The binder covers a mostly helical surface of a ferritin-like domain-containing protein from Calditrichota. Phenylalanine, methionine, proline and valine side chains give this surface a nonpolar center, and charged and polar residues line its rim. All structures and binding outcomes here are computed predictions, with no affinity measurements to support them.

Target sequence: MISRRDFLKNAAWAGVPIMAGLNACETVNSPEDNSNWRDDFNIMTEAARFEASTIVTYNTILTSGILNDAPEALQADLNALLFKNHHNEHLESFNEAFAEKNFDLVDTAGVSPDPRWGDVADWRDAIILALNMEFEAARFYFSRMTDQLTTTFVRKRFANVFPVEMSHAVAFKFMLGEQPAINAGLFENFSIASKL

Starting 86-residue minibinder: MSKAESIEKLLIALANGKATQEEIEELLKSAADYDPGIADYLAAFLSAVSILKESDDDDDDEIIPYLIKQWAKQLKPLMQFFERRR

In silico complex, binder last:
């Protein structure tokens, strides 16, 4: 479909009777044909890939045996808090949004664990990695919700998941013990902290 | 009223500026005495609302009630988690 602006720029087309066809064929309400919706869904694609990477990273941590030396209370907390299930729900919510607006579902096949997994040496390193991923997700959702997203459709979805990621980060700070000493520096290094 | 409704009403009051700066600081200090992570969680909420309210985007008024609801929804299970560890 030729936009009104493109039509005006192409005045050499003046002999073509396209005005009625342009108005009748324009599907401005279609998400795929609106640049604001397309940009927002591109951002949501980034979110879906991050959620998929987080899920794979949780699976890697949980199946690696790295948590076997963790305190029993911490292992029980991880099982009870269902953090991985929350990330599955986020990915499902995004896929529902893609389907509702006739976007293709995000291809998450072959998503790797977070690259920092290669630096994890013990259970404490694994919890720190999970904390960092949760806080980085919160930073991403907040910054996009407040600055780059333009549709309320996507912004509301990010508003739904942002508090969840913050709650996961808070819980991980507590699991690591002396909460102010370990986790205060992590918050200071994230853009959410600088904007707060 | 339920605990969940009380928490949500608290977050609404905070977001609407019904608390003085001194009351907000006292709340954050009380939360920090309970658990510093709860204080961080509440401070993040207040800052997020403040940034959205300073925006010129009219849609931000629609987003803030959504944040309040979701933040309140997560605060209760988070406090229960810390209660089990006290």
């Amino acid at each position: 479909m030729i936009s009104r602006r493109d039509f005006l720029k192409n005045a050499a087309w003046a002999g073509v009777p396209i005005m009625a066809g342009l108005n009748a064929c324009e599907t401005v309400n279609s998400p795929e044909d609106n640049s604001n919706w397309r940009d927002d869904f591109n951002i949501m694609t980034e979110a879906a890939r991050f959620e998929a990477s987080t899920i794979v990273t949780y699976n890697t941590i949980l199946t690696s045996g790295i948590l076997n030396d963790a305190p029993e209370a911490l292992q029980a907390d991880l099982n009870a808090l269902l953090f991985k299930n929350h990330h599955n729900e986020h990915l499902e919510s995004f896929n529902e949004a893609f389907a509702e607006k006739n976007f293709d579902l995000v291809d998450t096949a072959g998503v790797s664990p977070d690259p920092r997994w290669g630096d994890v040496a013990d259970w404490r390193d694994a919890i720190i990695l999970a904390l960092n991923m949760e806080f980085e997700a919160a930073r991403f959702y907040f910054s996009r919700m407040t600055d780059q997203l333009t549709t309320t459709f996507v912004r509301k979805r990010f508003a739904n998941v942002f508090p969840v990621e913050m709650s996961h980060a808070v819980a991980f700070k507590f699991m690591l013990g002396e909460q102010p000493a370990i986790n205060a520096g992590l918050f200071e290094n994230f853009s959410i902290a600088s904007k707060l | 009223m339920s605990k969940a409704e009380s928490i949500e009403k608290l977050l609404i009051a905070l977001a609407n500026g019904k608390a003085t700066q001194e009351e907000i600081e006292e709340l954050l200090k009380s939360a920090a005495d309970y658990d510093p992570g709860i204080a961080d969680y509440l401070a993040a909420f207040l800052s997020a609302v403040s940034i959205l309210k300073e925006s010129d985007d009219d849609d931000d008024d629609e987003i803030i009630p959504y944040l309040i609801k979701q933040w309140a929804k997560q605060l209760k299970p988070l406090m229960q988690f810390f209660e089990r560890r006290r």

The binder engages the target mainly through its third and fourth helices. Each step mutates the baseline, the best design so far, and its mutations carry forward only if predicted binding improves.

Step 1 combines Pro36Leu in helix 3 with Glu62Asn and Leu78Val in helix 4, and predicted binding is sharply reduced. The binder gives up packing on target Pro180 and a salt bridge to target Lys156, while the shorter Val78 only grazes target Val170. The pose shifts and binder Trp71 loses its nonpolar partners, so the damage is spread over several sites.

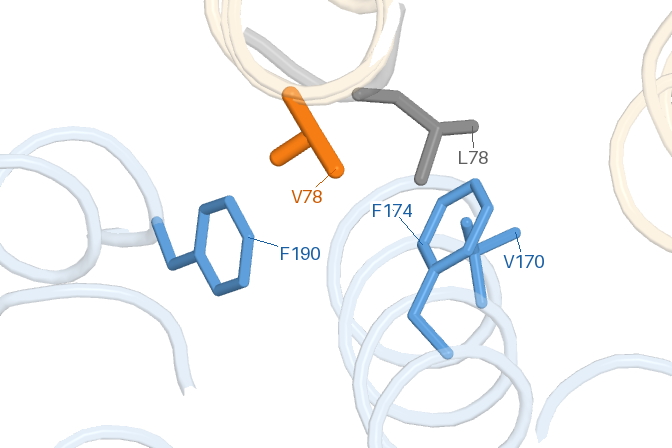
Leu78Val is shown near target Val170, Phe174 and Phe190, with the old binder overlaid on the new pose, the old side chain gray, the new one orange and target residues blue. Only one of the repeated predictions is pictured each time, with dashes for its possible hydrogen bonds; the description keeps to bonds found in a majority of the models.

In step 2, Leu52Met, Asp60Lys and Arg85Glu leave predicted binding essentially unchanged. Methionine preserves the helix 3 contact with target Thr146, but the two charge reversals in helix 4 remove salt bridges to target Arg155 and Asp77. New contacts in the shifted pose, including binder Ala44 against target Met166, may compensate.

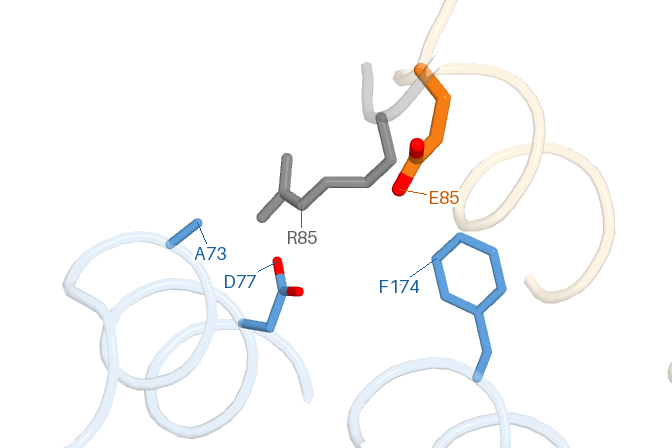
Arg85Glu is shown with target Ala73, Asp77 and Phe174.

Step 3 introduces Tyr41Asn, Gln70Ser and Trp71Ser, with no appreciable change in predicted binding. Replacing the two aromatic rings strips packing from target Phe162, Met166 and Ser167, although Ser70 still hydrogen-bonds to target Asn160. The binder shifts, bringing Ala44 onto target Met166 and Leu46 onto target Ile192, which may offset the loss.

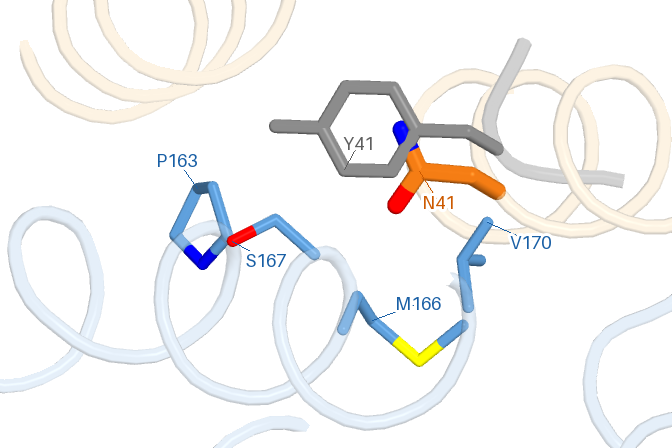
Tyr41Asn is shown with target Pro163, Met166, Ser167 and Val170.

With Asp35Leu, Pro36Leu and Leu78Ile in step 4, predicted binding is reduced. Isoleucine retains leucine's contacts with target Ser167 and Val170. At the entrance to helix 3, however, Leu35 finds no stable partner and Leu36 only brushes target Pro180. Losing the rigid proline may matter, but the pose shifts and no mutation is isolated.

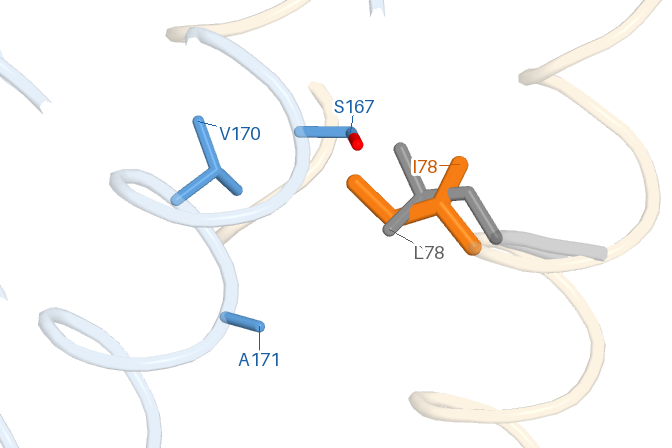
Leu78Ile is shown with target Ser167, Val170 and Ala171.

Step 5 makes Arg85His alone, at the end of helix 4, and predicted binding is improved. Histidine trades the salt bridge to target Asp77 for a hydrogen bond, stays against target Phe174 and adds packing on target Leu74. In the adjusted pose, binder Arg84 takes over the salt bridge. A compact polar ring appears to suit this mixed patch, and His85 enters the baseline.

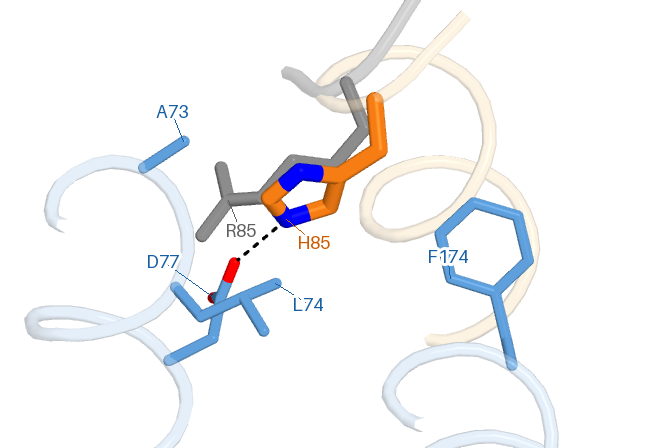
Arg85His is shown with target Ala73, Leu74, Asp77 and Phe174.

In step 6, Leu28Lys, Glu62Leu and Leu67Arg reduce predicted binding. The first two remove a helix 2 contact with target Leu196 and the salt bridge to target Lys156. In helix 4, Leu67 rests on target Met145, Ala159 and Pro163, whereas arginine reaches only Asn160. Its charge probably fits that nonpolar patch poorly, and the shifted binder also loses packing on target Phe142.

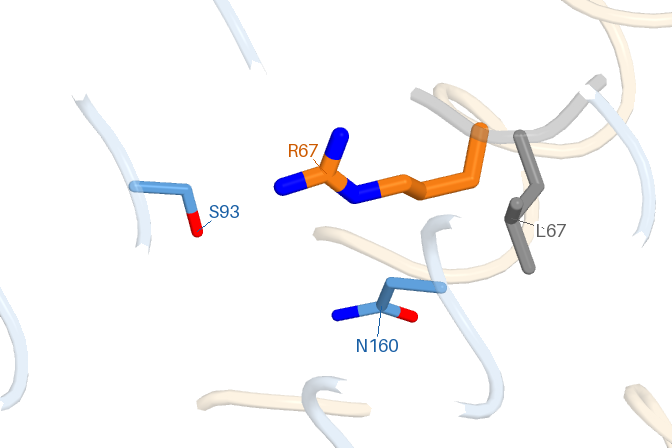
Leu67Arg is shown with target Ser93 and Asn160, the old binder overlaid on the new pose.

Step 7 tests Asp40Asn, Ala43Ser and Phe81Ile, and predicted binding is reduced. Neutral Asn40 cannot keep the helix 3 salt bridge to target Lys173, and position 43 has no lasting contact either way. In helix 4, isoleucine reaches target Leu81 but loses the ring's contacts with target Asp77, Phe174 and Met175. Either the missing charge or the missing ring could be responsible.

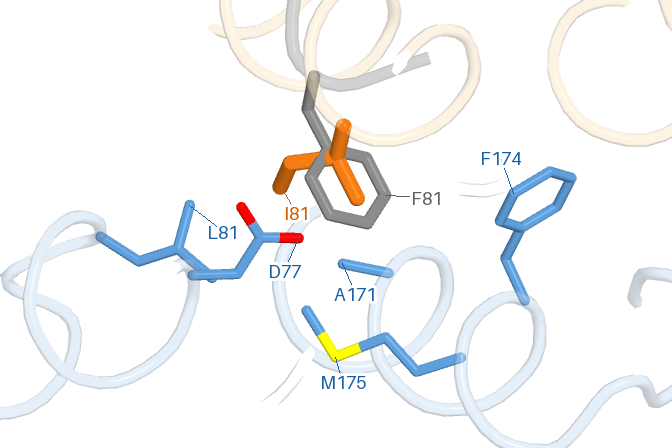
Binder Phe81Ile is shown with target Asp77, Leu81, Ala171, Phe174 and Met175.

Leu28Met, Ile51Met and Leu78Lys, in step 8, greatly reduce predicted binding. Met28 leaves target Leu196, and position 51 moves from target Phe142 and Thr146 to Met145. Lys78 disengages from target Ser167 and Val170, plausibly because a long, charged side chain fits poorly there. The altered pose also breaks the salt bridge from binder Asp40.

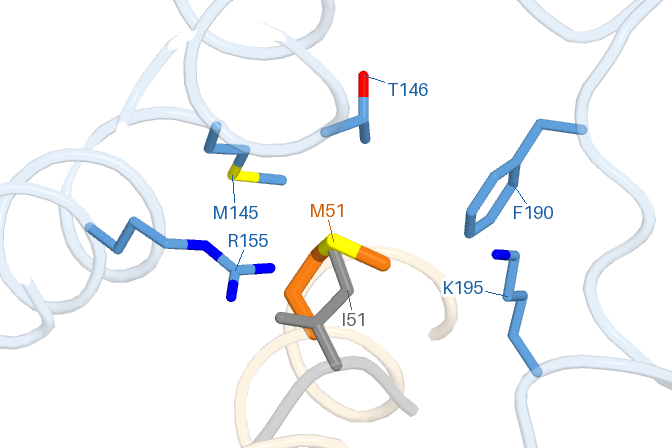
Ile51Met is shown with target Met145, Thr146, Arg155, Phe190 and Lys195, the old binder overlaid on the new pose.

Step 9 makes the single mutation Leu78Arg, and predicted binding is sharply reduced. Arginine keeps leucine's partners, adds target Phe83 and Ala171, and hydrogen-bonds to the backbone of target Ser167, so the contacts do not explain the result. One possibility is that burying a bulky, unpaired charge costs more than the extra packing returns.

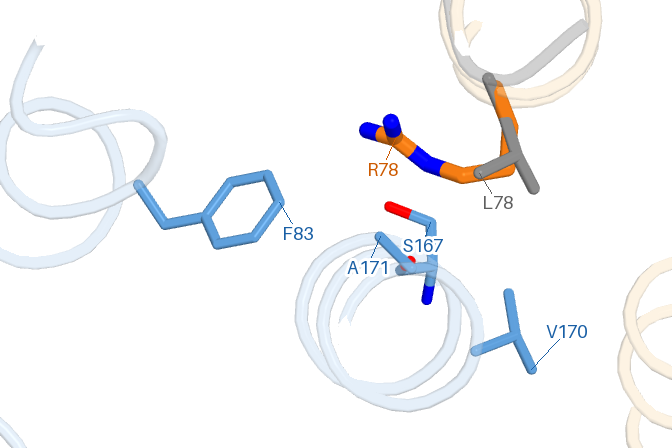
Leu78Arg is shown with target Phe83, Ser167, Val170 and Ala171.

In step 10, Ile51Ala, Tyr66Glu and Phe82Met improve predicted binding. Where tyrosine leans on target Lys156, Glu66 lies against target Ala159 and hydrogen-bonds to target Asn160. Ala51 keeps only target Thr146 and Met82 only target Phe174, while binder Leu28, Asp35 and Leu52 gain packing. The new hydrogen bond and the trimmed bulk may both help, and all three mutations join the baseline.

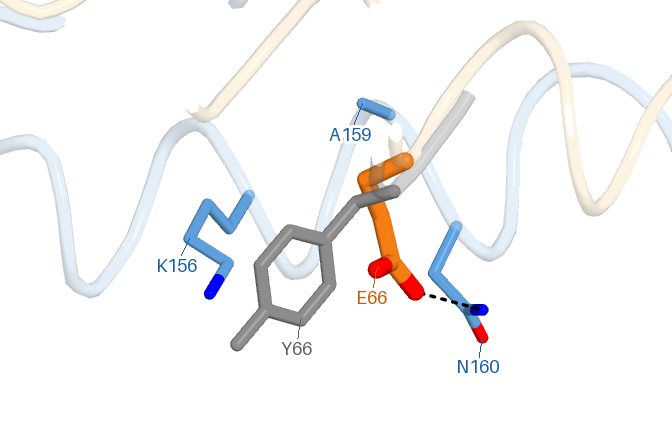
Tyr66Glu is shown with target Lys156, Ala159 and Asn160.

Step 11 introduces Leu46Ile in helix 3, leaving predicted binding about the same. The β-branched side chain loses touch with target Ile192, while binder Ala43 meets target Phe190 and binder Asp59 pairs with target Arg155. These changes seem to balance, and the baseline keeps leucine.

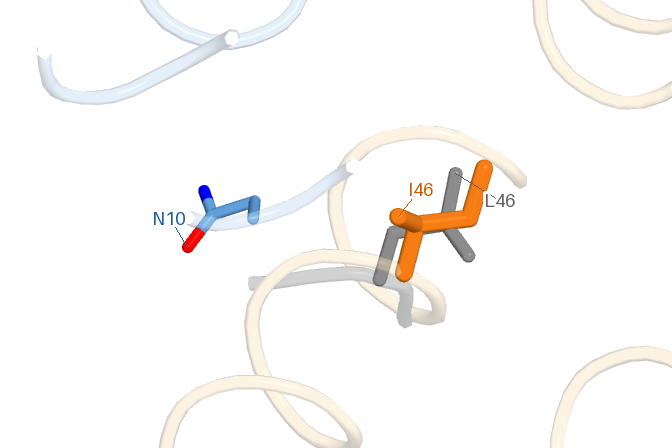
Leu46Ile is shown with target Asn10, the old binder overlaid on the new pose.

With Ala44Leu, Val49Thr and Arg84Glu in step 12, predicted binding is reduced. Leu44 adds target Phe187 to its Met166 contact, and position 49 stays off the interface. Glu84 loses the salt bridge to target Asp77 and puts a like charge nearby. That is a plausible cause, although threonine may also destabilize helix 3.

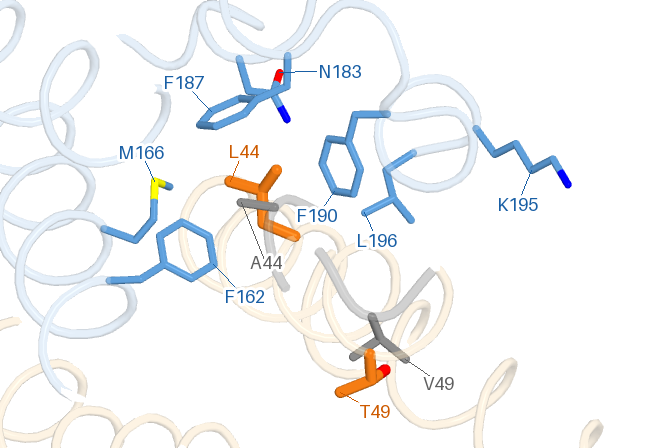
Ala44Leu and Val49Thr are shown with target residues including Phe162, Met166, Phe187 and Phe190.

Asp40Pro, alone in step 13, reduces predicted binding. Proline rests against target Pro180 and Phe190 but forfeits the salt bridge to target Lys173. Together with step 7, this suggests that the negative charge is useful, though proline could also distort helix 3.

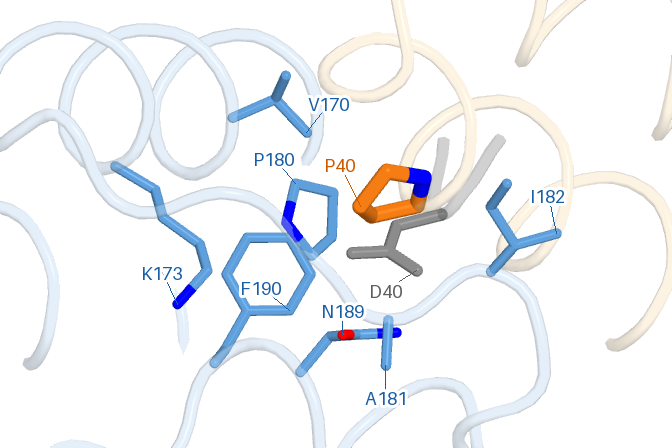
Asp40Pro is shown with target residues including Lys173, Pro180 and Phe190.

Step 14 combines Ile38Leu, Leu78Phe and His85Phe, and predicted binding is greatly reduced. Position 38 loses only a glancing contact. Phe78 keeps target Ser167 and Val170 but not Ala171, and Phe85 gains nonpolar packing at the cost of the hydrogen bond to target Asp77. A poor fit at 78 or the lost polar partner at 85 could account for the drop.

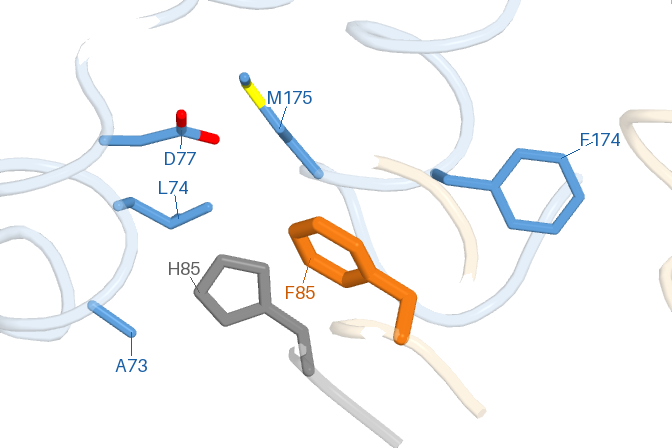
His85Phe is shown with target Ala73, Leu74, Asp77, Phe174 and Met175.

Step 15 tests Ala44Leu by itself, and predicted binding is effectively unchanged. Leucine reaches beyond target Met166 to Phe142, Phe162 and Phe187, while binder Ser47 loses its contact with target Phe142. The larger side chain is tolerated but not retained, which points to Val49Thr or Arg84Glu as the likely liability in step 12.

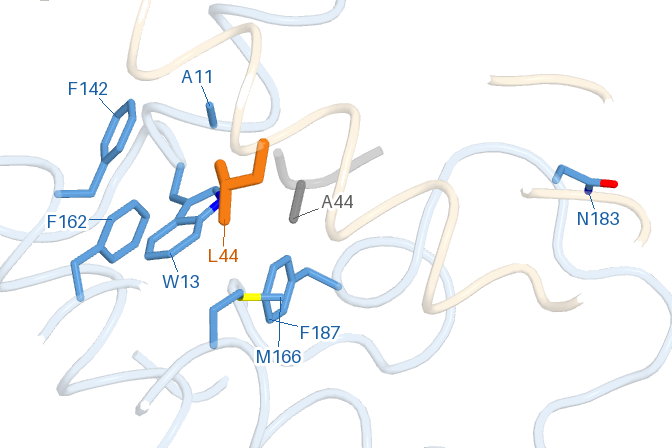
Ala44Leu is shown with target residues including Phe142, Phe162, Met166 and Phe187.

With Ala43Glu, Glu66Asp and Pro77Glu in step 16, predicted binding is improved. The shorter Asp66 keeps the hydrogen bond to target Asn160 and adds a salt bridge to target Lys156. Glu43 only skims target Phe190, Ser191 and Ile192. Glu77 has no stable partner, but removing a proline may regularize helix 4. Their contributions cannot be separated, and all three carry forward.

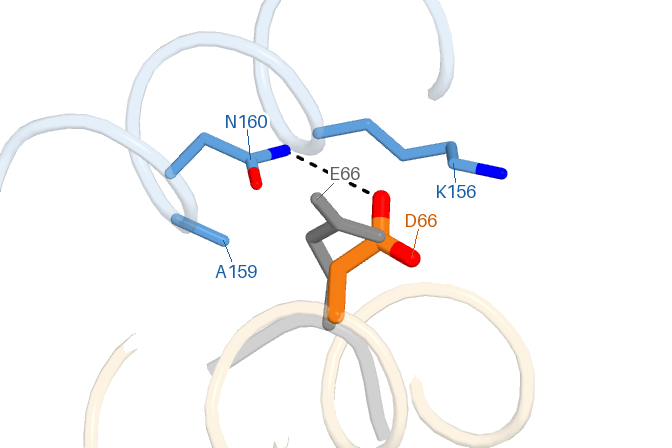
Glu66Asp is shown with target Lys156, Ala159 and Asn160.

In step 17, Ile63Met in helix 4 sharply reduces predicted binding. Both side chains lie against target Arg155 and Lys156, so the direct contacts offer no explanation. Binder Asp66 and Gln70, however, lose their hydrogen bonds to target Asn160, suggesting that the stiffer isoleucine helps position this stretch of helix.

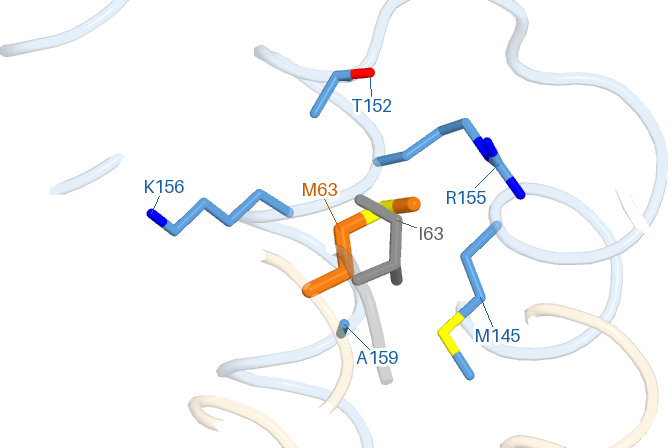
Ile63Met is shown with target Met145, Thr152, Arg155, Lys156 and Ala159.

The best design is the baseline from step 16, which differs from the start by Ala43Glu, Ile51Ala, Tyr66Asp, Pro77Glu, Phe82Met and Arg85His. Its predicted binding is greatly improved over the start, and its interface is modelled with confidence.

Final sequence: MSKAESIEKLLIALANGKATQEEIEELLKSAADYDPGIADYLEAFLSAVSALKESDDDDDDEIIPDLIKQWAKQLKELMQFMERHR

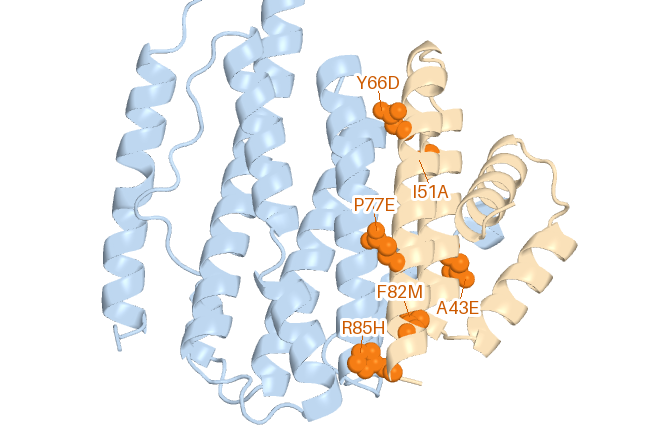
The final complex is shown with the target pale blue, the binder pale orange and side chains that differ from the start as orange spheres.

The predictions favor a binder that lays nonpolar side chains along the center of this surface: Leu67 on target Ala159 and Pro163, Leu78 on target Val170 and Ala171, and Phe81 on target Phe174 and Met175, with Ile63 against target Arg155 and Lys156. At the rim they favor matched polar groups: Asp40 for target Lys173, Asp66 for target Lys156 and Asn160, and Arg84 with His85 for target Asp77. Binder positions 44 and 46 appear more forgiving, as do 41, 70 and 71 when changed together.

The predictions disfavor charge at binder positions 67 and especially 78, methionine at 63, and loss of the acid at 40. Every design that replaces Leu78 has reduced predicted binding, although only arginine is tested alone. Added contacts are not enough in these models, which appear to reward side chains whose shape and charge match the patch beneath them.